# Designing an antibody Fv against acylphosphatase

An arginine on a surface loop, met by both antibody chains, was the landmark of this site on an acylphosphatase from the Terrabacteria group. The binder was an antibody Fv. All structures were computer models, and every effect on binding was predicted from those models rather than measured.

Target sequence: MEAVHLLVSGTVQGVGYRAACRRAAESAGATGWVRNLDDGRVEAVVAGSREAVEAMVVWCHEGPRAAVVDRVEAAPLDAPPPGLADRFEVR

Starting design: VH: QVQLQQSGAELMNPGASVKISCKSTGYTSPDYIIEWVKQRPGHGLEWMGEIDLEDRKPNHNEKFKGKAIFTADASSNTAYMELSSLTSEDSAVYYCAREDDTIGSGLAYWGQGTLVTVSA VL: DVLMTQTPLSLPVSLGDQASISCRSSQTLVDAIGNNLLEWYLQKPGQSPKLLIYKASNRASGVPDRVSGSGSGTDFTLKISRVEAEDLGVYYCFQDKKVPLTFGGGTKLEIK

Modelled complex:
Amino acid sequence: MEAVHLLVSGTVQGVGYRAACRRAAESAGATGWVRNLDDGRVEAVVAGSREAVEAMVVWCHEGPRAAVVDRVEAAPLDAPPPGLADRFEVR
Amino acid sequence: QVQLQQSGAELMNPGASVKISCKSTGYTSPDYIIEWVKQRPGHGLEWMGEIDLEDRKPNHNEKFKGKAIFTADASSNTAYMELSSLTSEDSAVYYCAREDDTIGSGLAYWGQGTLVTVSA
Amino acid sequence: DVLMTQTPLSLPVSLGDQASISCRSSQTLVDAIGNNLLEWYLQKPGQSPKLLIYKASNRASGVPDRVSGSGSGTDFTLKISRVEAEDLGVYYCFQDKKVPLTFGGGTKLEIK
Repeated sequence: MEAVHLLVSGTVQGVGYRAACRRAAESAGATGWVRNLDDGRVEAVVAGSREAVEAMVVWCHEGPRAAVVDRVEAAPLDAPPPGLADRFEVR
Repeated sequence: QVQLQQSGAELMNPGASVKISCKSTGYTSPDYIIEWVKQRPGHGLEWMGEIDLEDRKPNHNEKFKGKAIFTADASSNTAYMELSSLTSEDSAVYYCAREDDTIGSGLAYWGQGTLVTVSA
Repeated sequence: DVLMTQTPLSLPVSLGDQASISCRSSQTLVDAIGNNLLEWYLQKPGQSPKLLIYKASNRASGVPDRVSGSGSGTDFTLKISRVEAEDLGVYYCFQDKKVPLTFGGGTKLEIK
């Protein structure tokens, strides 16, 4: 199991990013969560197999159809954070 | 089960505005998007835009920016589309649609359609 | 814009025939996690469109298994193995990968 912390910048709020991210994570078999930050970024934690985490990082650079993603800051985590739900959550 | 109920048919004068409603019942998720689709008589389907009911933020097909305004009332699970400066080109059936949350893809639920007729 | 091209525009058949409808997109519909964001809809006269296939090949609830979707990338096919009267109408493909979301021009399945 691998995990990554993501900060996504651009036109990424108000474009359905969180809902699309959850759907992408469920399709990829990843767990974690996604939320909007007050500074206009989207923050996510993604945990799963190496393939699932890698696919989700690539997806976050693409975003949903209405997003304009300027930058994704990805930081590997040593382990999945404790207390993750069985399903990917929108926070 | 989710159902989408649209407001009734409208007969309008040129230059007027009309507001169409789309009420969702059988709630499955707070985070869902309503799509709006236009179909002129004898024509195919055309995507007009969408609105996320949680954020109440619309996303338009550029072609309809300035023609259509999308709004929502999350407390009543109702999306709205307002068409302005009506012309005969706006005479069409307008559908609302949304995804099934469990599938996560595809417009599984459609309203019955709202016929807008703009007199000549 | 992603152009969606359906062929044929009209498909006359006899009941019991196999029918095949092509949809091609001007750009790939594969997303970063490997899903093809392509759907098929049937619109019967006087009715709202009905979802038949999502993610190129998955049947929606209540869709009979004589209706199937296949393809990936830019080239997609809908097949009906034994056409019944309830299959008649206009079929649309649809992409939901890029704004503006776009439908194909439609294929009318009709009795000879």

The prefixes H: and L: mark the binder's heavy and light chains, numbered sequentially along each chain; residues without a prefix belong to the target. Besides that arginine, Arg65, the site included a loop from Gln13 to Gly16, helical Arg18, Arg22 and Arg23, and a hydrophobic patch around Trp59. Each variant was compared with the parent sequence, the best design up to that point.

1. H:E50Y replaced a CDR-H2 glutamate that formed a salt bridge with Arg65. Predicted binding was weaker. The variant could not be placed reliably on the target. Losing the charge pair may have mattered in this parent sequence, but that need not mean the position always required an acid.

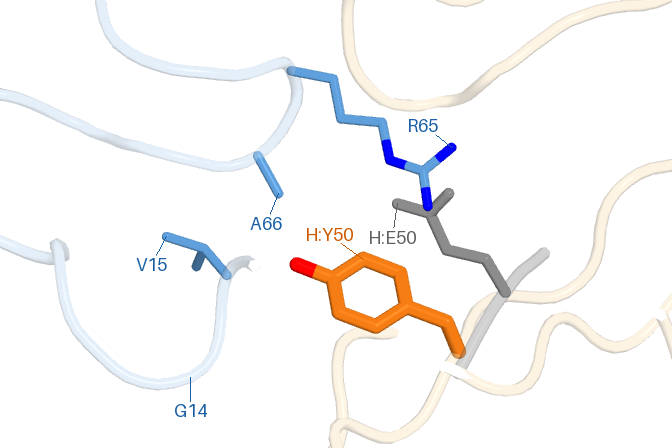
H:E50Y near Val15, Arg65 and Ala66, with the old side chain in gray, the new one in orange and target residues in blue. Dashes in these pictures mark polar contacts in a single prediction; a bond that most other predictions lack is treated as absent in the text.

2. L:A32W enlarged a CDR-L1 alanine that lay against Val58 and Trp59 and hydrogen-bonded to Glu62 through its backbone. Predicted affinity decreased, and no dependable binding geometry emerged. With the backbone so close to the target helix, there was probably little room for an indole ring.

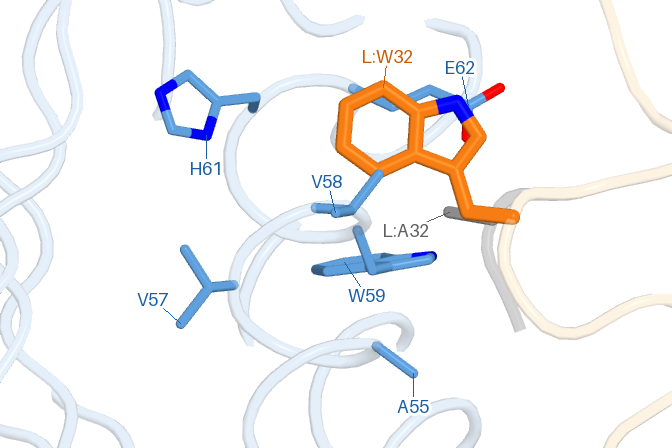
L:A32W, overlaid on the parent's pose, near Val58, Trp59 and Glu62.

3. H:N59S+L:D96L+L:L101R changed a CDR-H2 asparagine resting on Ala66 and, in CDR-L3, an aspartate grazing Arg65 and a leucine packed against it. The result was a predicted loss, with the complex left uncertain. Removing an acid and adding a base beside Arg65 could have caused repulsion, though no mutation was tested alone.

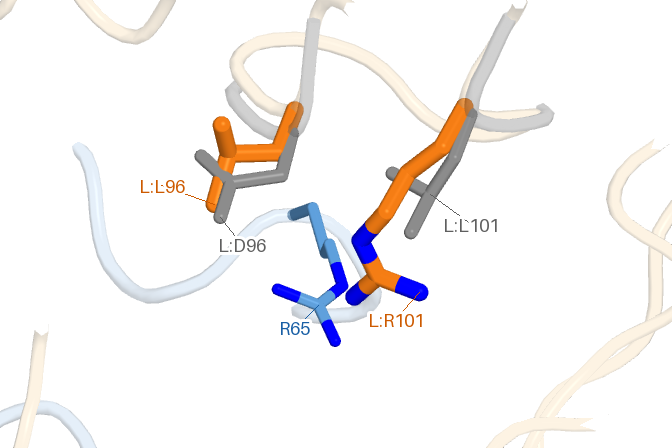
L:L101R and L:D96L, overlaid on the parent's pose, beside Arg65.

4. H:D52E+H:D55Q+L:K97R altered CDR-H2 and CDR-L3. H:Asp52 had only brushed Gly16, H:Asp55 had packed on Gly14 and paired with Arg18, and L:Lys97 had skimmed Glu62 and Arg65. Predicted binding was stronger, and this became the parent sequence. H:Glu52 took over the Gly14 packing and Arg18 salt bridge, while H:Gln55 lay along Gln13 and Gly14, hydrogen-bonding to the former. L:Arg97 paired with Glu62, which lost its bond to L:Ala32. Longer side chains seemingly reached their partners better, although the credit belonged to the set.

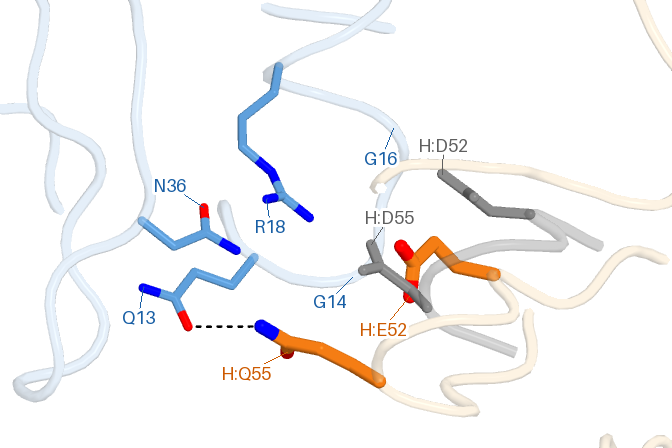
H:D55Q and H:D52E near Gln13, Gly14, Gly16 and Arg18.

5. H:Q55H+H:S105G+L:D31R replaced that glutamine on Gln13 and Gly14, a CDR-H3 serine at the edge of Arg23, and a CDR-L1 aspartate just reaching Glu62. Predicted affinity decreased sharply. Arginine near Glu62 offered charge complementarity in principle, but the model gave no trustworthy arrangement from which to identify the cause.

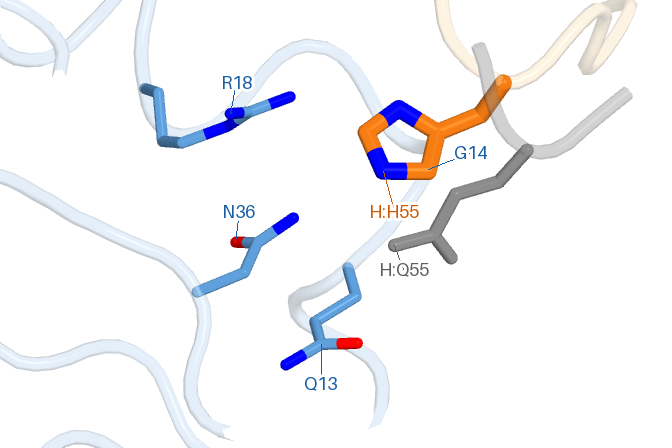
H:Q55H near Gln13, Gly14 and Arg18.

6. H:I33L+L:I33S changed the CDR-H1 isoleucine on Gly16 and the CDR-L1 isoleucine on Ala24, Ala55 and Trp59. Predicted binding was essentially unchanged, and the parent sequence stayed. The leucine covered Val15 and Gly16, while the serine hardly reached Trp59. Hydrogen bonds to Gln13 and Ser27 disappeared, but others formed to Gly16 and Glu62, and H:Glu99 paired with Arg65. Either these shifts compensated, or the hydrophobic patch contributed little.

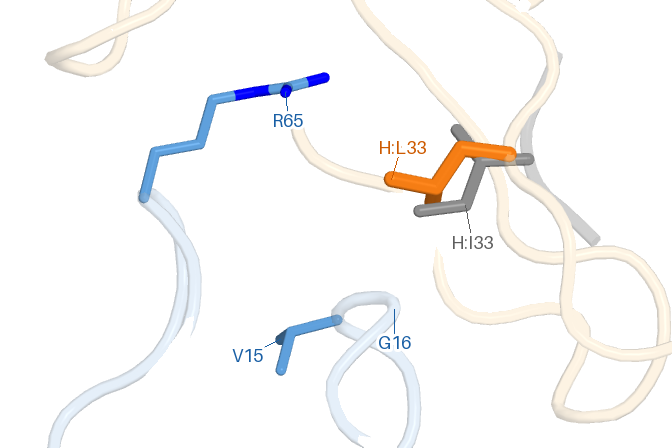
H:I33L near Val15, Gly16 and Arg65.

7. L:L101W put tryptophan in place of the CDR-L3 leucine lying against Arg65. It produced a large predicted loss and an unresolved binding mode. Aromatic rings can stack on arginine, but this spot, where the two chains met, was probably too tight for one so large.

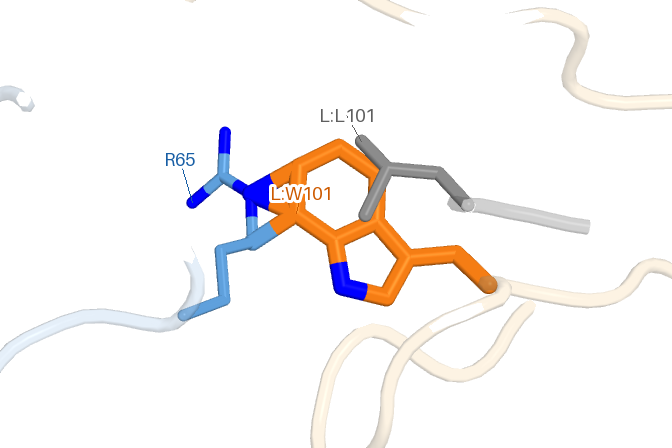
L:L101W beside Arg65.

8. H:D31G+H:E50Y removed a CDR-H1 aspartate that packed on Arg18 and hydrogen-bonded to the Arg18 and Ala19 backbone, along with the glutamate paired with Arg65. The combination was predicted to boost binding and was carried forward. The glycine made little contact, whereas H:Tyr50 packed against Val15 and Arg65 and hydrogen-bonded to the Val15 backbone. H:Asn59 bonded to the Gly14 backbone, H:Pro30 met Arg91, and H:Glu99 settled against Arg23. Given variant 1, the tyrosine's value apparently depended on context: the glycine, the mutations from variant 4, or both.

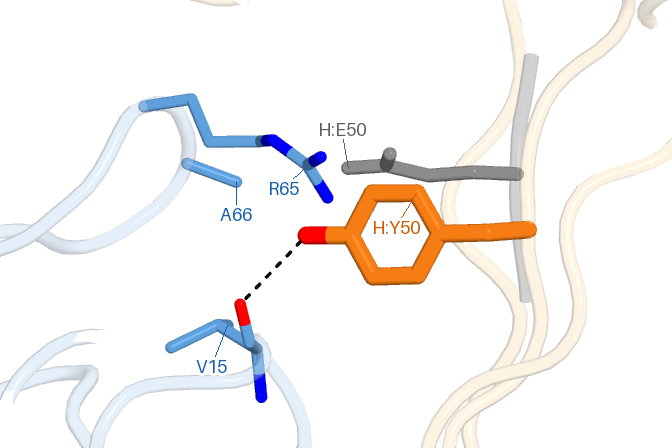
H:E50Y near Val15, Arg65 and Ala66.

9. H:I103R exchanged a CDR-H3 isoleucine that had scarcely touched Arg87. Predicted affinity increased greatly, making this the parent sequence. The arginine packed against Arg87 despite their like charges. Nearby, H:Glu99 gained a salt bridge to Arg22, and the H:Gly104 backbone bonded to Arg22 and Glu26. Flat guanidinium groups can stack, and the benefit may have come from seating the whole loop better.

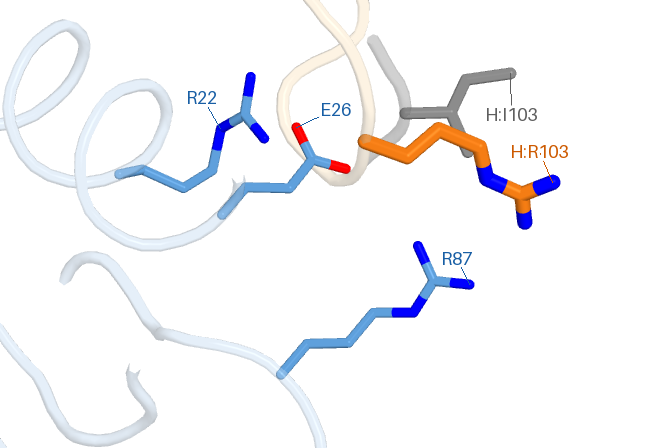
H:I103R near Arg22, Glu26 and Arg87.

10. L:V99Q replaced a CDR-L3 valine that leaned on Arg65. This gave a predicted gain, and the mutation was kept. The glutamine hydrogen-bonded to the Ala66 backbone, suggesting that a longer, polar side chain could satisfy a main-chain group that valine could not.

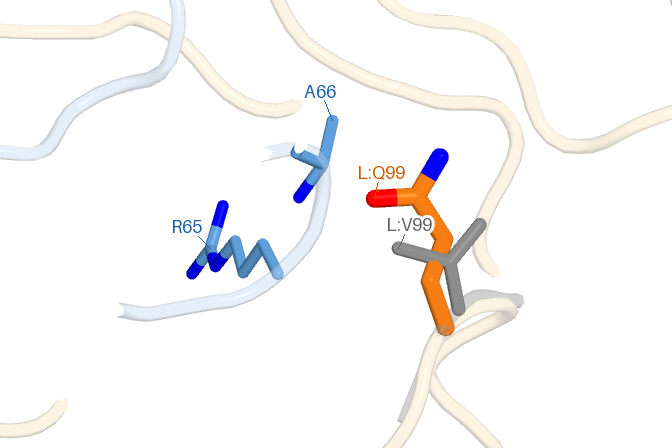
L:V99Q near Arg65 and Ala66.

11. H:E54Y substituted tyrosine for a CDR-H2 glutamate salt-bridged to Arg18. Predicted binding was much weaker, and the model could not settle on a placement. Arg18 probably needed this acid even with H:Glu52 nearby, though the ring's bulk may also have interfered.

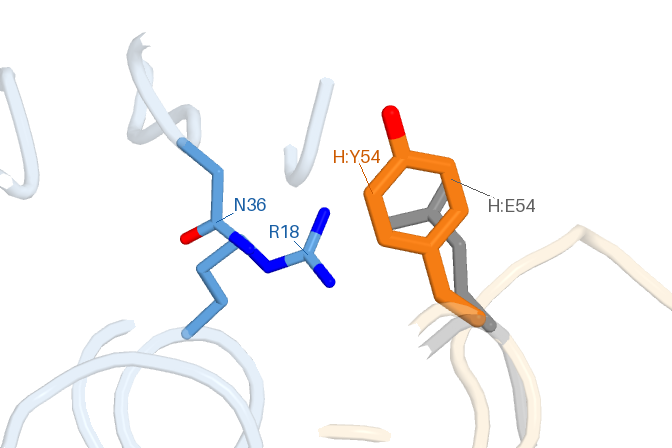
H:E54Y, overlaid on the parent's pose, near Arg18 and Asn36.

12. H:Q55L+H:D100P+H:R103E changed the glutamine on Gly14, a CDR-H3 aspartate on the fringe of Arg22, and the arginine beside Arg87. Together they were predicted to diminish binding greatly. The leucine packed on Gln13 and Gly14, but the proline only skimmed Arg22, and the glutamate brushed Arg22 and Glu26 without pairing with Arg87. Despite some new contacts, the links from H:Glu99 to Arg22 and from L:Gln99 to the Ala66 backbone were lost. A reshaped CDR-H3 was one plausible cause.

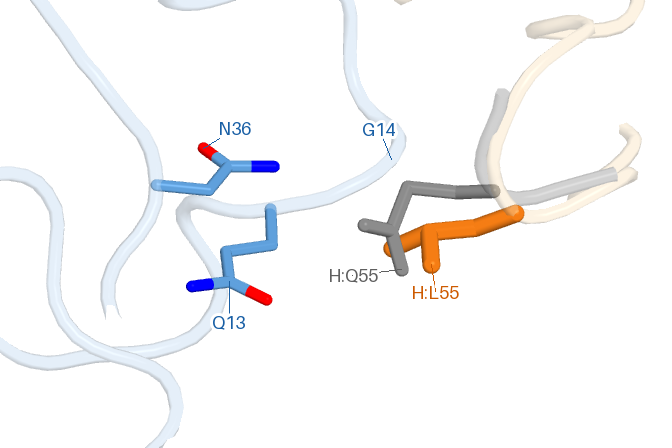
H:Q55L near Gln13, Gly14 and Asn36.

13. H:T102I+H:R103S+L:N35S replaced a CDR-H3 threonine whose backbone bonded to Arg87, the neighbouring arginine, and a CDR-L1 asparagine bonded to Ser27. A large predicted loss followed. L:Ser35 kept the Ser27 bond, but both new heavy-chain residues made only glancing contact. H:Glu99 let go of Arg22, and H:Gly104 of Arg22 and Glu26, pointing to CDR-H3 as the likelier source of the loss.

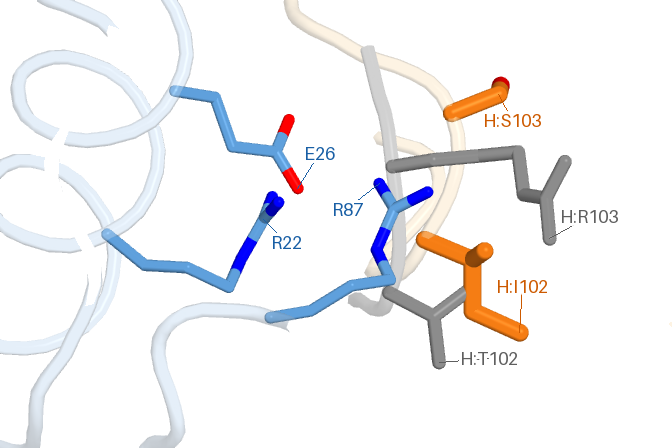
H:T102I and H:R103S near Arg22, Glu26 and Arg87.

14. H:R103K kept the positive charge next to Arg87 but changed the group carrying it. Predicted affinity decreased steeply. Lysine still packed on Arg87, and the contacts elsewhere shifted as in variant 12, including loss of the salt bridge between H:Glu99 and Arg22. Charge alone was therefore insufficient; arginine's shape and hydrogen-bonding capacity probably mattered.

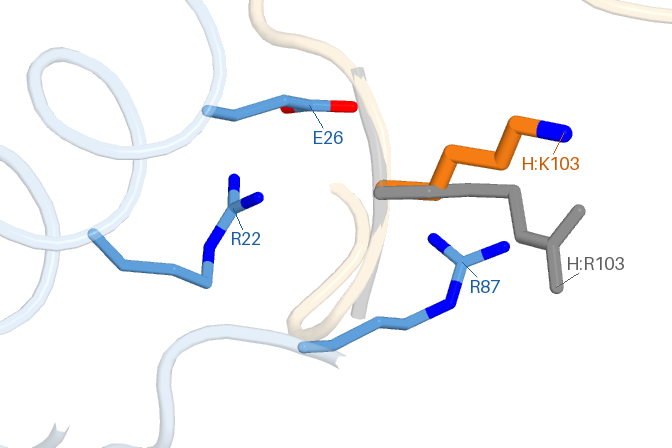
H:R103K near Arg22, Glu26 and Arg87.

15. H:E99Y replaced the CDR-H3 glutamate that paired with Arg22 and Arg23 and packed along the latter. Predicted binding was far weaker. Tyrosine preserved the packing but not the salt bridges, and H:Gly104 lost its backbone bonds while H:Asn59 released Gly14. New bonds to Gln13 did not compensate. The acid appeared to anchor the loop on this basic helix.

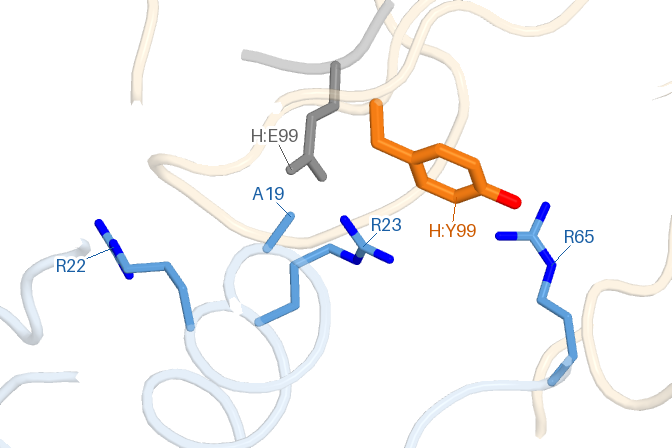
H:E99Y near Ala19, Arg22 and Arg23.

16. H:G31D+H:Q55H restored aspartate where glycine lightly touched Arg18 and Ala19, and replaced the glutamine on Gly14. The pair was predicted to diminish binding markedly, with no credible docking. Histidine at H:55 had also appeared in variant 5, which cast suspicion on it, but neither variant isolated its effect.

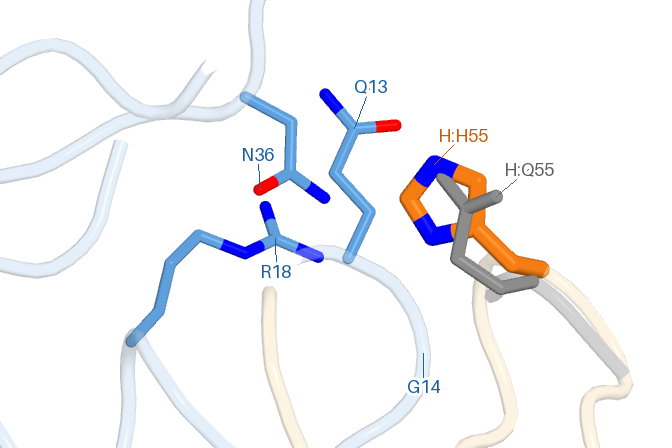
H:Q55H near Gln13, Gly14 and Arg18.

The best design was variant 10, carrying H:D31G+H:E50Y+H:D52E+H:D55Q+H:I103R+L:K97R+L:V99Q. Its predicted binding was far stronger than that of the starting design, and its interface was modelled with confidence.

Final design: VH: QVQLQQSGAELMNPGASVKISCKSTGYTSPGYIIEWVKQRPGHGLEWMGYIELEQRKPNHNEKFKGKAIFTADASSNTAYMELSSLTSEDSAVYYCAREDDTRGSGLAYWGQGTLVTVSA VL: DVLMTQTPLSLPVSLGDQASISCRSSQTLVDAIGNNLLEWYLQKPGQSPKLLIYKASNRASGVPDRVSGSGSGTDFTLKISRVEAEDLGVYYCFQDRKQPLTFGGGTKLEIK

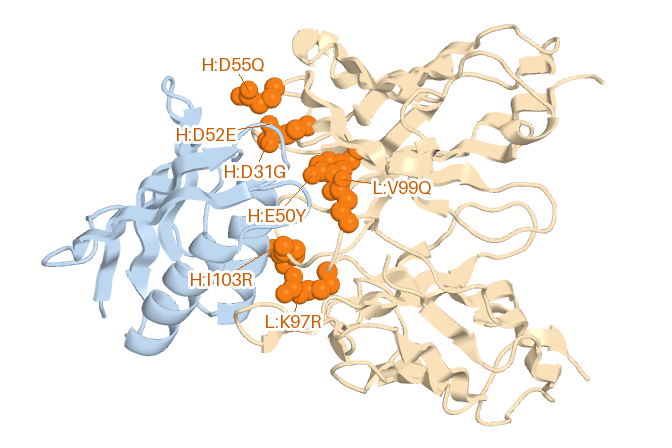
The whole final complex, with the target in pale blue, the binder in pale orange and side chains differing from the start as orange spheres.

Overall, the predictions favored acids facing the target's helical arginines, above all H:Glu54 at Arg18 and H:Glu99 at Arg22 and Arg23. They favored arginine specifically at H:103 beside Arg87, with the CDR-H3 backbone held against Arg22 and Glu26. Around Arg65, the preferred arrangement combined the acids H:Glu35 and L:Asp96 with packing from L:Leu101 and, in the right context, H:Tyr50. Exposed target backbone suited polar partners, such as L:Gln99 at Ala66. H:Gly31, H:Glu52, H:Gln55 and L:Arg97 were supported only in combination.

The predictions argued against tryptophan at L:32 or L:101, tyrosine in place of H:Glu54 or H:Glu99, and lysine at H:103. More tentatively, they disfavored histidine at H:55 and added positive charge beside Arg65.